The target was the B12-binding domain of dimethylamine corrinoid protein 1 from Methanosarcina acetivorans: MGVIVNGTVEGDVHDIGKSIVSTMLQSAGFEVHDIGRDVPIKNFVEKAKEVNADMIGLSALMTTTLPGQRDVIELLKEEGLRENVKVMIGGAPATQAWADKIGADCYAENASEAVAKAKELLA

The starting binder was a 117-residue nanobody: QLQLVESGGGLVQAGGSMRLSCAASGSVSDYFYGWHRQAPGKQRELVAAIEGGETYYDDSVKGRFTISRDNTKNTVYLQMNSLKVEDTAVYYCARIDNYDYKLTFYWGQGTQVTVSS

Folding the sequences together gives this model.
Amino acid sequence: MGVIVNGTVEGDVHDIGKSIVSTMLQSAGFEVHDIGRDVPIKNFVEKAKEVNADMIGLSALMTTTLPGQRDVIELLKEEGLRENVKVMIGGAPATQAWADKIGADCYAENASEAVAKAKELLA
Amino acid sequence: QLQLVESGGGLVQAGGSMRLSCAASGSVSDYFYGWHRQAPGKQRELVAAIEGGETYYDDSVKGRFTISRDNTKNTVYLQMNSLKVEDTAVYYCARIDNYDYKLTFYWGQGTQVTVSS
């Protein structure tokens, strides 16, 4: 179905929302690599390369950690990998407008929407 | 290695209460545990979860169901109150382990909950 790296960005220690998304993606048939919380920006990109990820899921639950979502996208561009992987963002302070601004492929308001968007983008 | 065994299911009248148990063969304190349910003809859905002092409830059960754990008994519970016929399903306990950033899901065998009108 597809390979997804999922985690909560650096500086953010929230876990359950990311874990719910991982659980629902796995139940939908995706191969999920959940790299945890407080994840260094480079670790998202390194794991995506290691497993040939089709998508990276980025959770940020505080306005102060939202920039980590942008930083992952920028690192993907710097490494010439941006076009190889879809980027989905989520978390309470995240919005569609923020997703558009940072160049994410989608925004998911909740875990059910995350599954629907992953299916749509990786179909 | 890790085994999850659900118990506590059965037949109950609408408006009644029931408590499900998920006995784990190891510690429950630091892990994601979820209760899922699957009604006939429907997809399996997550109804409640607990991880690191945080809890989650699906809107359809919020205020009626309570997830909890007893670390001394390595058991996770789902207290279900004000049961409705729509809650009829097989209920599964699930745990996520993360080994080298790869998810491993452990599922119990399931326990049937039937709510009669």

Numbering is sequential along each chain, with no antibody scheme. One side of the target site was a loop carrying Asp15, followed by a helix presenting Ile16, Ser19, Ile20 and Thr23. The other was a strand running from Glu31 to Asp34, with Ile35 and Lys47 nearby. The binder's CDR1, CDR2 and framework met the helix, while CDR3 reached from helix to strand. All structures and shifts in affinity here came from computation, not experiment.

The first candidate had tyrosine in place of Glu54 in CDR2. The glutamate had rested against target Ile16 and hydrogen-bonded to its backbone. Predicted affinity fell, and no reliable bound arrangement emerged. A bulky ring probably could not replace a carboxylate at the start of a helix, where backbone amides need acceptors.

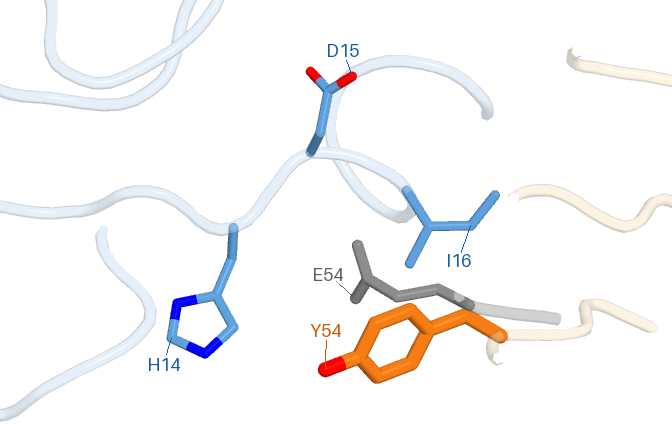
Tyrosine in place of binder Glu54 near target His14, Asp15 and Ile16, with the old side chain gray, the new one orange and target residues blue. The close-ups each come from a single predicted structure, whose polar contacts are dashed; the text counts only contacts that most of the models share.

Next came valine in place of Ile50, a CDR2 residue that only grazed target Ile16. Predicted affinity held about level, so the starting design remained the running best. Valine made the same marginal contact, suggesting that the missing methyl group had mattered little.

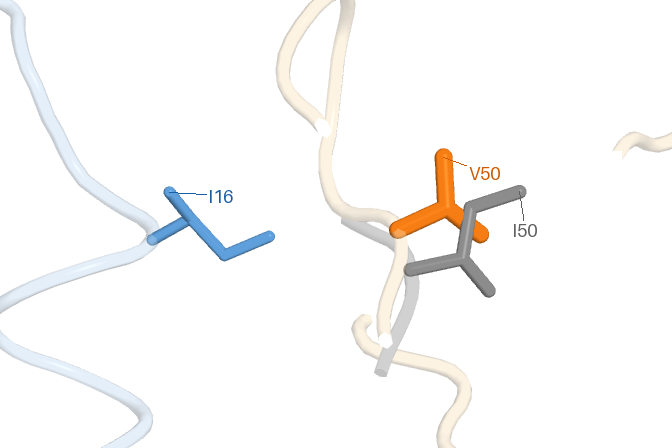
Valine in place of binder Ile50, beside target Ile16.

In CDR3, aspartate was tried in place of Asn98, which had hydrogen-bonded to the backbone of target Asp34. The result was a fall in predicted affinity, with the binder's placement uncertain. Aspartate lacks the amide's hydrogen-bond donor, and its charge may have been repelled by Asp34.

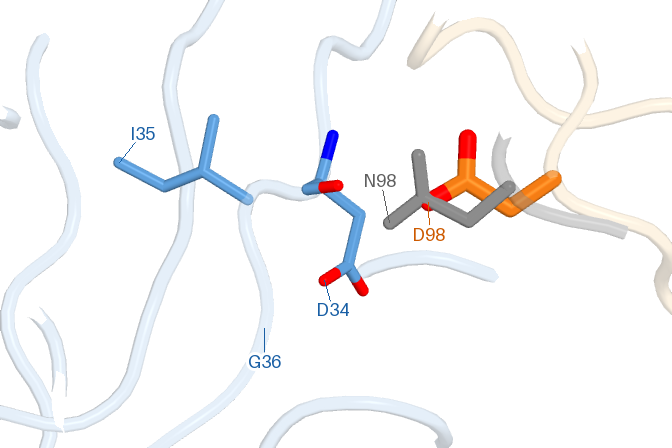
Aspartate in place of binder Asn98, with target Asp34, Ile35 and Gly36.

Another CDR3 candidate carried glutamate in place of Lys102, which had lain against target His33. Predicted affinity fell. The complex was too uncertain to read contacts from, but a negative charge plausibly suited this strand poorly, given the target's Glu31 and Asp34.

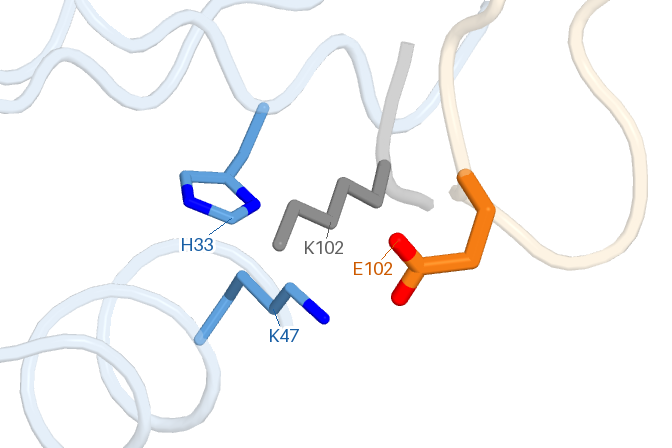
Glutamate in place of binder Lys102, with target His33 and Lys47.

Methionine in place of Ala49 lengthened a CDR2 side chain that had just brushed target Ile16. Relative to the starting design, predicted affinity fell. No dependable binding geometry came out, so a lack of room for methionine was only a guess.

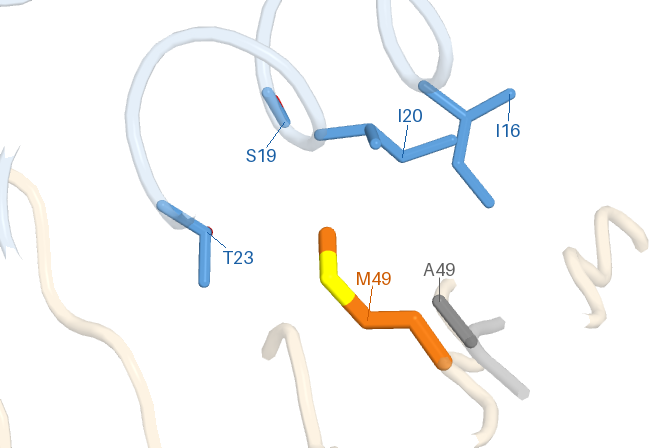
Methionine in place of binder Ala49, with target Ile16, Ser19, Ile20 and Thr23.

In CDR1, leucine went in place of Phe32, whose ring had pressed on target Ser19, Ile20 and Thr23. Predicted affinity rose sharply, and this candidate became the running best. Leucine sat against target Ile16, and other contacts shifted. Target Asp34 gained a side-chain hydrogen bond from binder Asn98 and contact with binder Tyr101, while losing contact with binder Leu103. Binder Ile96 also eased away from target Thr23. The smaller hydrophobic residue may have let CDR3 settle better along the strand.

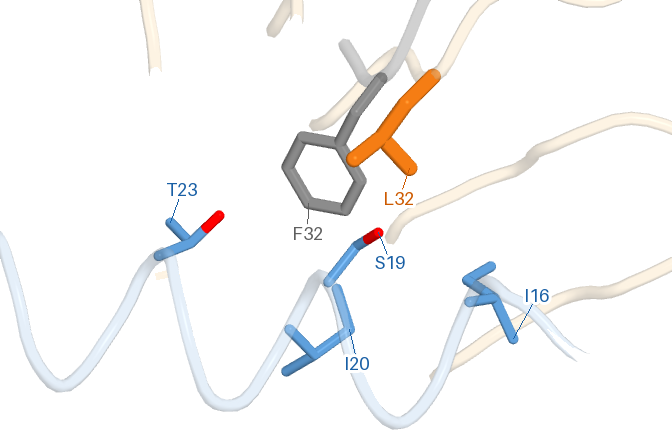
Leucine in place of binder Phe32, with target Ile16, Ser19, Ile20 and Thr23.

With Leu32 carried forward, the next edit was leucine in place of Tyr101 in CDR3. The tyrosine had shared a main-chain hydrogen bond with target Asp34 and leaned on Asp34, Ile35 and Lys47. Predicted affinity fell steeply, and the binder could not be placed with confidence. A branched aliphatic side chain was apparently a poor substitute for a flat ring.

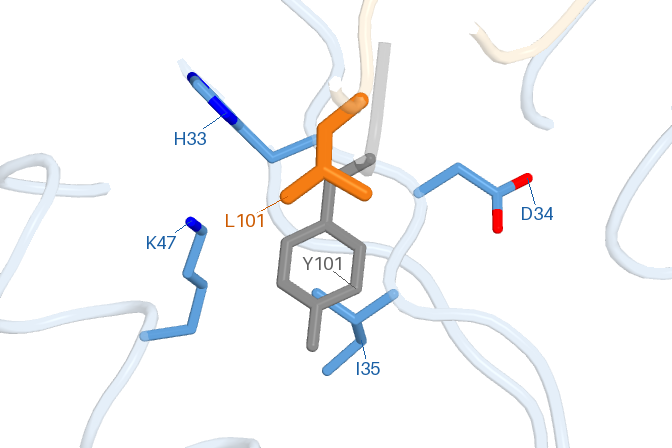
Leucine in place of binder Tyr101, with target His33, Asp34, Ile35 and Lys47.

Arginine in place of Ile96 changed a CDR3 residue that by now only skimmed target Thr23. A large fall in predicted affinity followed. The arginine formed a salt bridge with target Asp34 and hydrogen bonds to Ser19, but also approached the target's positive Lys18. Meanwhile, binder Asn98 and Tyr101 lost their recently gained contacts with Asp34. Repulsion and the disturbance of those contacts probably outweighed the new bonds.

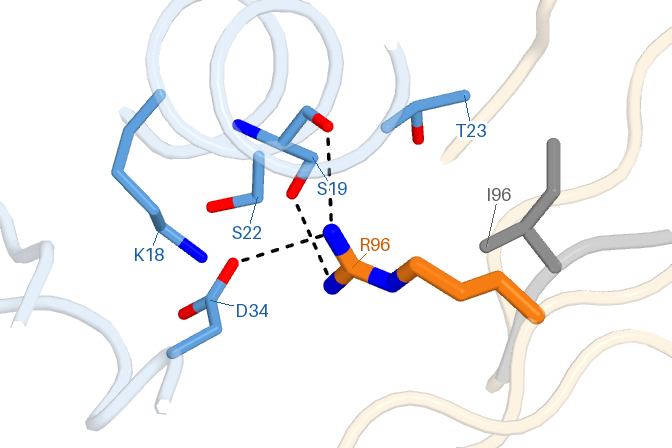
Arginine in place of binder Ile96, with target Lys18, Ser19, Ser22, Thr23 and Asp34.

Methionine was then put in place of binder Tyr101, removing the ring that lay on target Asp34, Ile35 and Lys47. Predicted affinity fell below that of the running best. Methionine preserved the main-chain bond and the contacts with Ile35 and Lys47, but no longer fitted closely against Asp34. A flexible chain seemed to cover only part of the ring's footprint.

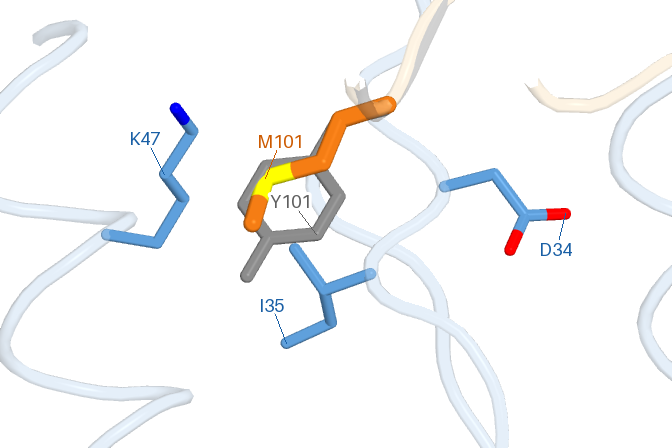
Methionine in place of binder Tyr101, with target Asp34, Ile35 and Lys47.

Histidine in place of binder Tyr101 set a different side chain at the same target patch of Asp34, Ile35 and Lys47. Predicted affinity rose, and His101 joined Leu32 in the running best. Histidine retained the tyrosine's contacts, including the main-chain bond, and added a hydrogen bond to Lys47. Its likely advantage was a flat ring with a well-placed nitrogen.

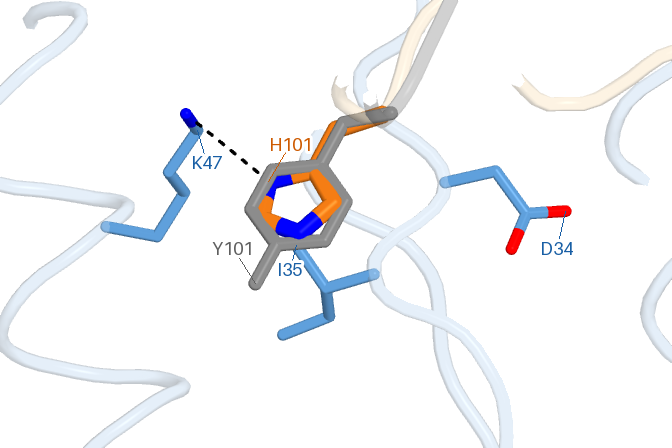
Histidine in place of binder Tyr101, with target Asp34, Ile35 and Lys47.

The following candidate had asparagine in place of binder Leu32, which in the running best made only light contact with target Ile16, Ser19 and Thr23. Predicted affinity fell a long way, leaving no trustworthy model of the complex. Since the two residues are similar in size, polarity was the likelier problem.

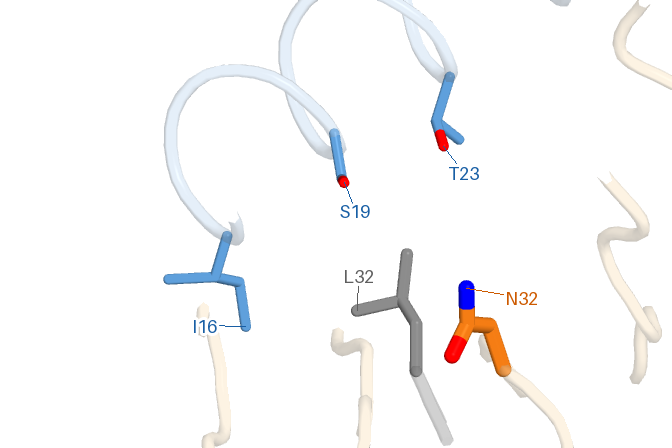
Asparagine in place of binder Leu32, with target Ile16, Ser19 and Thr23.

Valine in place of binder His101 replaced the residue that touched target Ile35 and hydrogen-bonded to Lys47 and the Asp34 backbone. The fall in predicted affinity was large. Valine merely brushed target Val32 and His33, and even the main-chain bond was gone. A short, branched side chain may have been unable to hold this part of CDR3 against the strand.

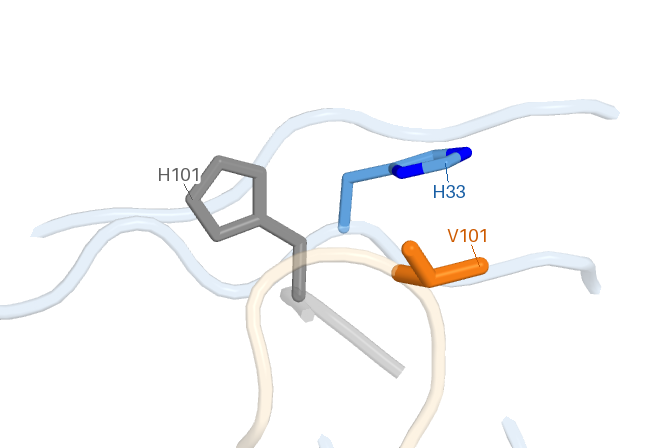
Valine in place of binder His101 near target His33, with the old binder overlaid on the new pose.

Arginine was next tried in place of binder Lys102, which at this stage scarcely reached target Val32 and His33. Predicted affinity rose, giving a running best with Leu32, His101 and Arg102. Arginine lay against His33 and hydrogen-bonded to the Val32 backbone, although binder Asn98 lost its packing against target Asp34. The guanidinium group probably reached a backbone carbonyl more readily while keeping the positive charge.

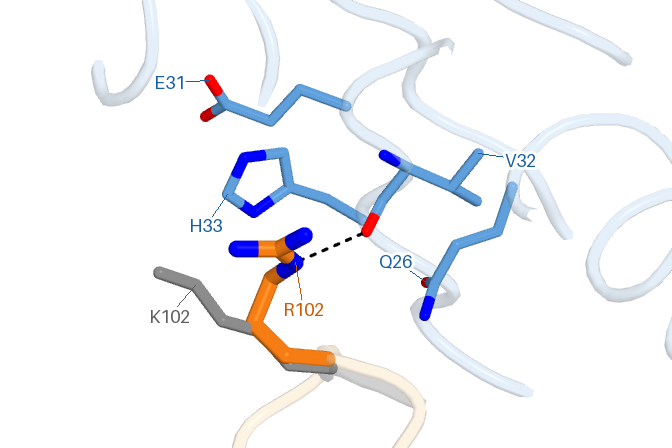
Arginine in place of binder Lys102, with target Gln26, Glu31, Val32 and His33.

Threonine in place of binder Leu32 altered the light contact with target Ile16, Ser19 and Thr23. Predicted affinity fell sharply. Threonine found no consistent partner on the target, and binder Leu103 lost its packing against target Gln26. Taken with phenylalanine and asparagine, this suggested a need for a medium-sized nonpolar residue, though leucine's sparse contacts did not explain so large an effect.

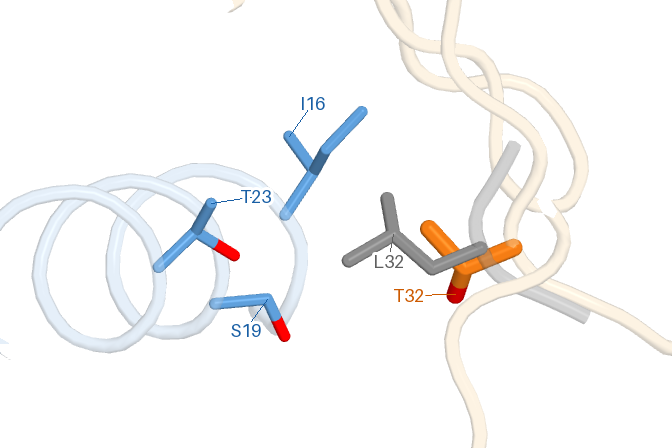
Threonine in place of binder Leu32, with target Ile16, Ser19 and Thr23.

Lysine in place of Glu51 reversed a charge in CDR2. The glutamate had touched target Ile16, hydrogen-bonded to Ser19 and sat against the similarly charged Asp15. Predicted affinity was essentially unchanged, and the edit was not kept. Lysine made a salt bridge with Asp15 but gave up the Ser19 bond and the Ile16 contact, so gain and loss may have cancelled.

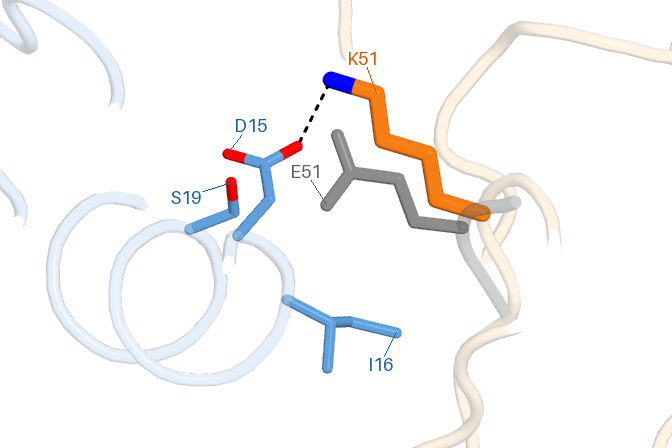
Lysine in place of binder Glu51, with target Asp15, Ile16 and Ser19.

Proline went in place of Tyr56, a CDR2 residue resting on target Ile16 and Ile20. Predicted affinity fell heavily. Proline still touched both isoleucines, while binder Glu51 lost its packing against target Asp15 and binder Leu103 gained contact with target Thr23. These shifts hardly accounted for the result. Proline's rigid backbone and missing amide hydrogen may have strained the binder.

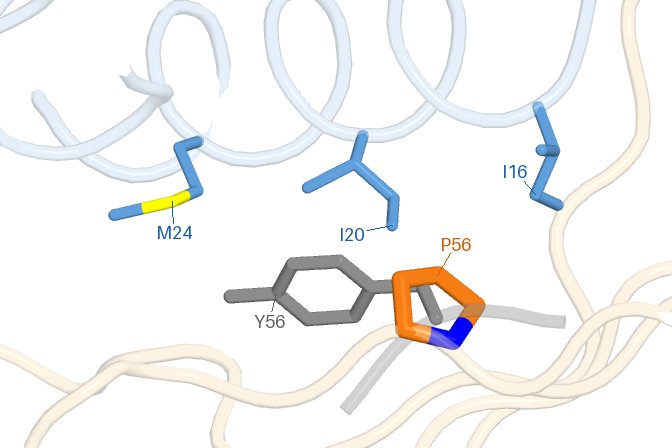
Proline in place of binder Tyr56, with target Ile16, Ile20 and Met24.

The best design overall carried leucine in place of Phe32, histidine in place of Tyr101 and arginine in place of Lys102. Its interface was confidently modelled, and its predicted affinity was far above that of the start.

Its sequence was: QLQLVESGGGLVQAGGSMRLSCAASGSVSDYLYGWHRQAPGKQRELVAAIEGGETYYDDSVKGRFTISRDNTKNTVYLQMNSLKVEDTAVYYCARIDNYDHRLTFYWGQGTQVTVSS

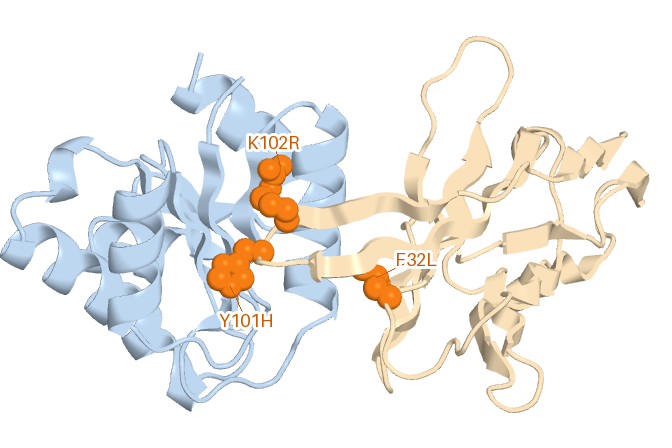
The whole final complex, with the target pale blue, the binder pale orange and the side chains that differ from the start as orange spheres.

For this target, the predictions favored a CDR3 fitted closely to the strand. That meant a flat, hydrogen-bonding ring at binder position 101, with histidine the best of those tried against target Asp34, Ile35 and Lys47. They also favored arginine at 102 to reach the target's Val32 backbone, and a neutral amide at 98 to bond with Asp34. Along the helix, they preferred the moderate hydrophobic bulk of leucine at binder position 32. Binder Tyr56 and the unvaried Leu46 covered target Ile16, Ile20 and Met24, while binder Glu54 bonded to the backbone at the helix's start.

The predictions tolerated valine at binder position 50 and lysine at 51. They disfavored acids at 98 and 102, aliphatic residues at 101, small polar residues at 32, the bulkier replacements at 49 and 54, proline at 56 and arginine at 96. Neither edit that added a salt bridge raised predicted affinity, so a new bond was best judged alongside the contacts it displaced.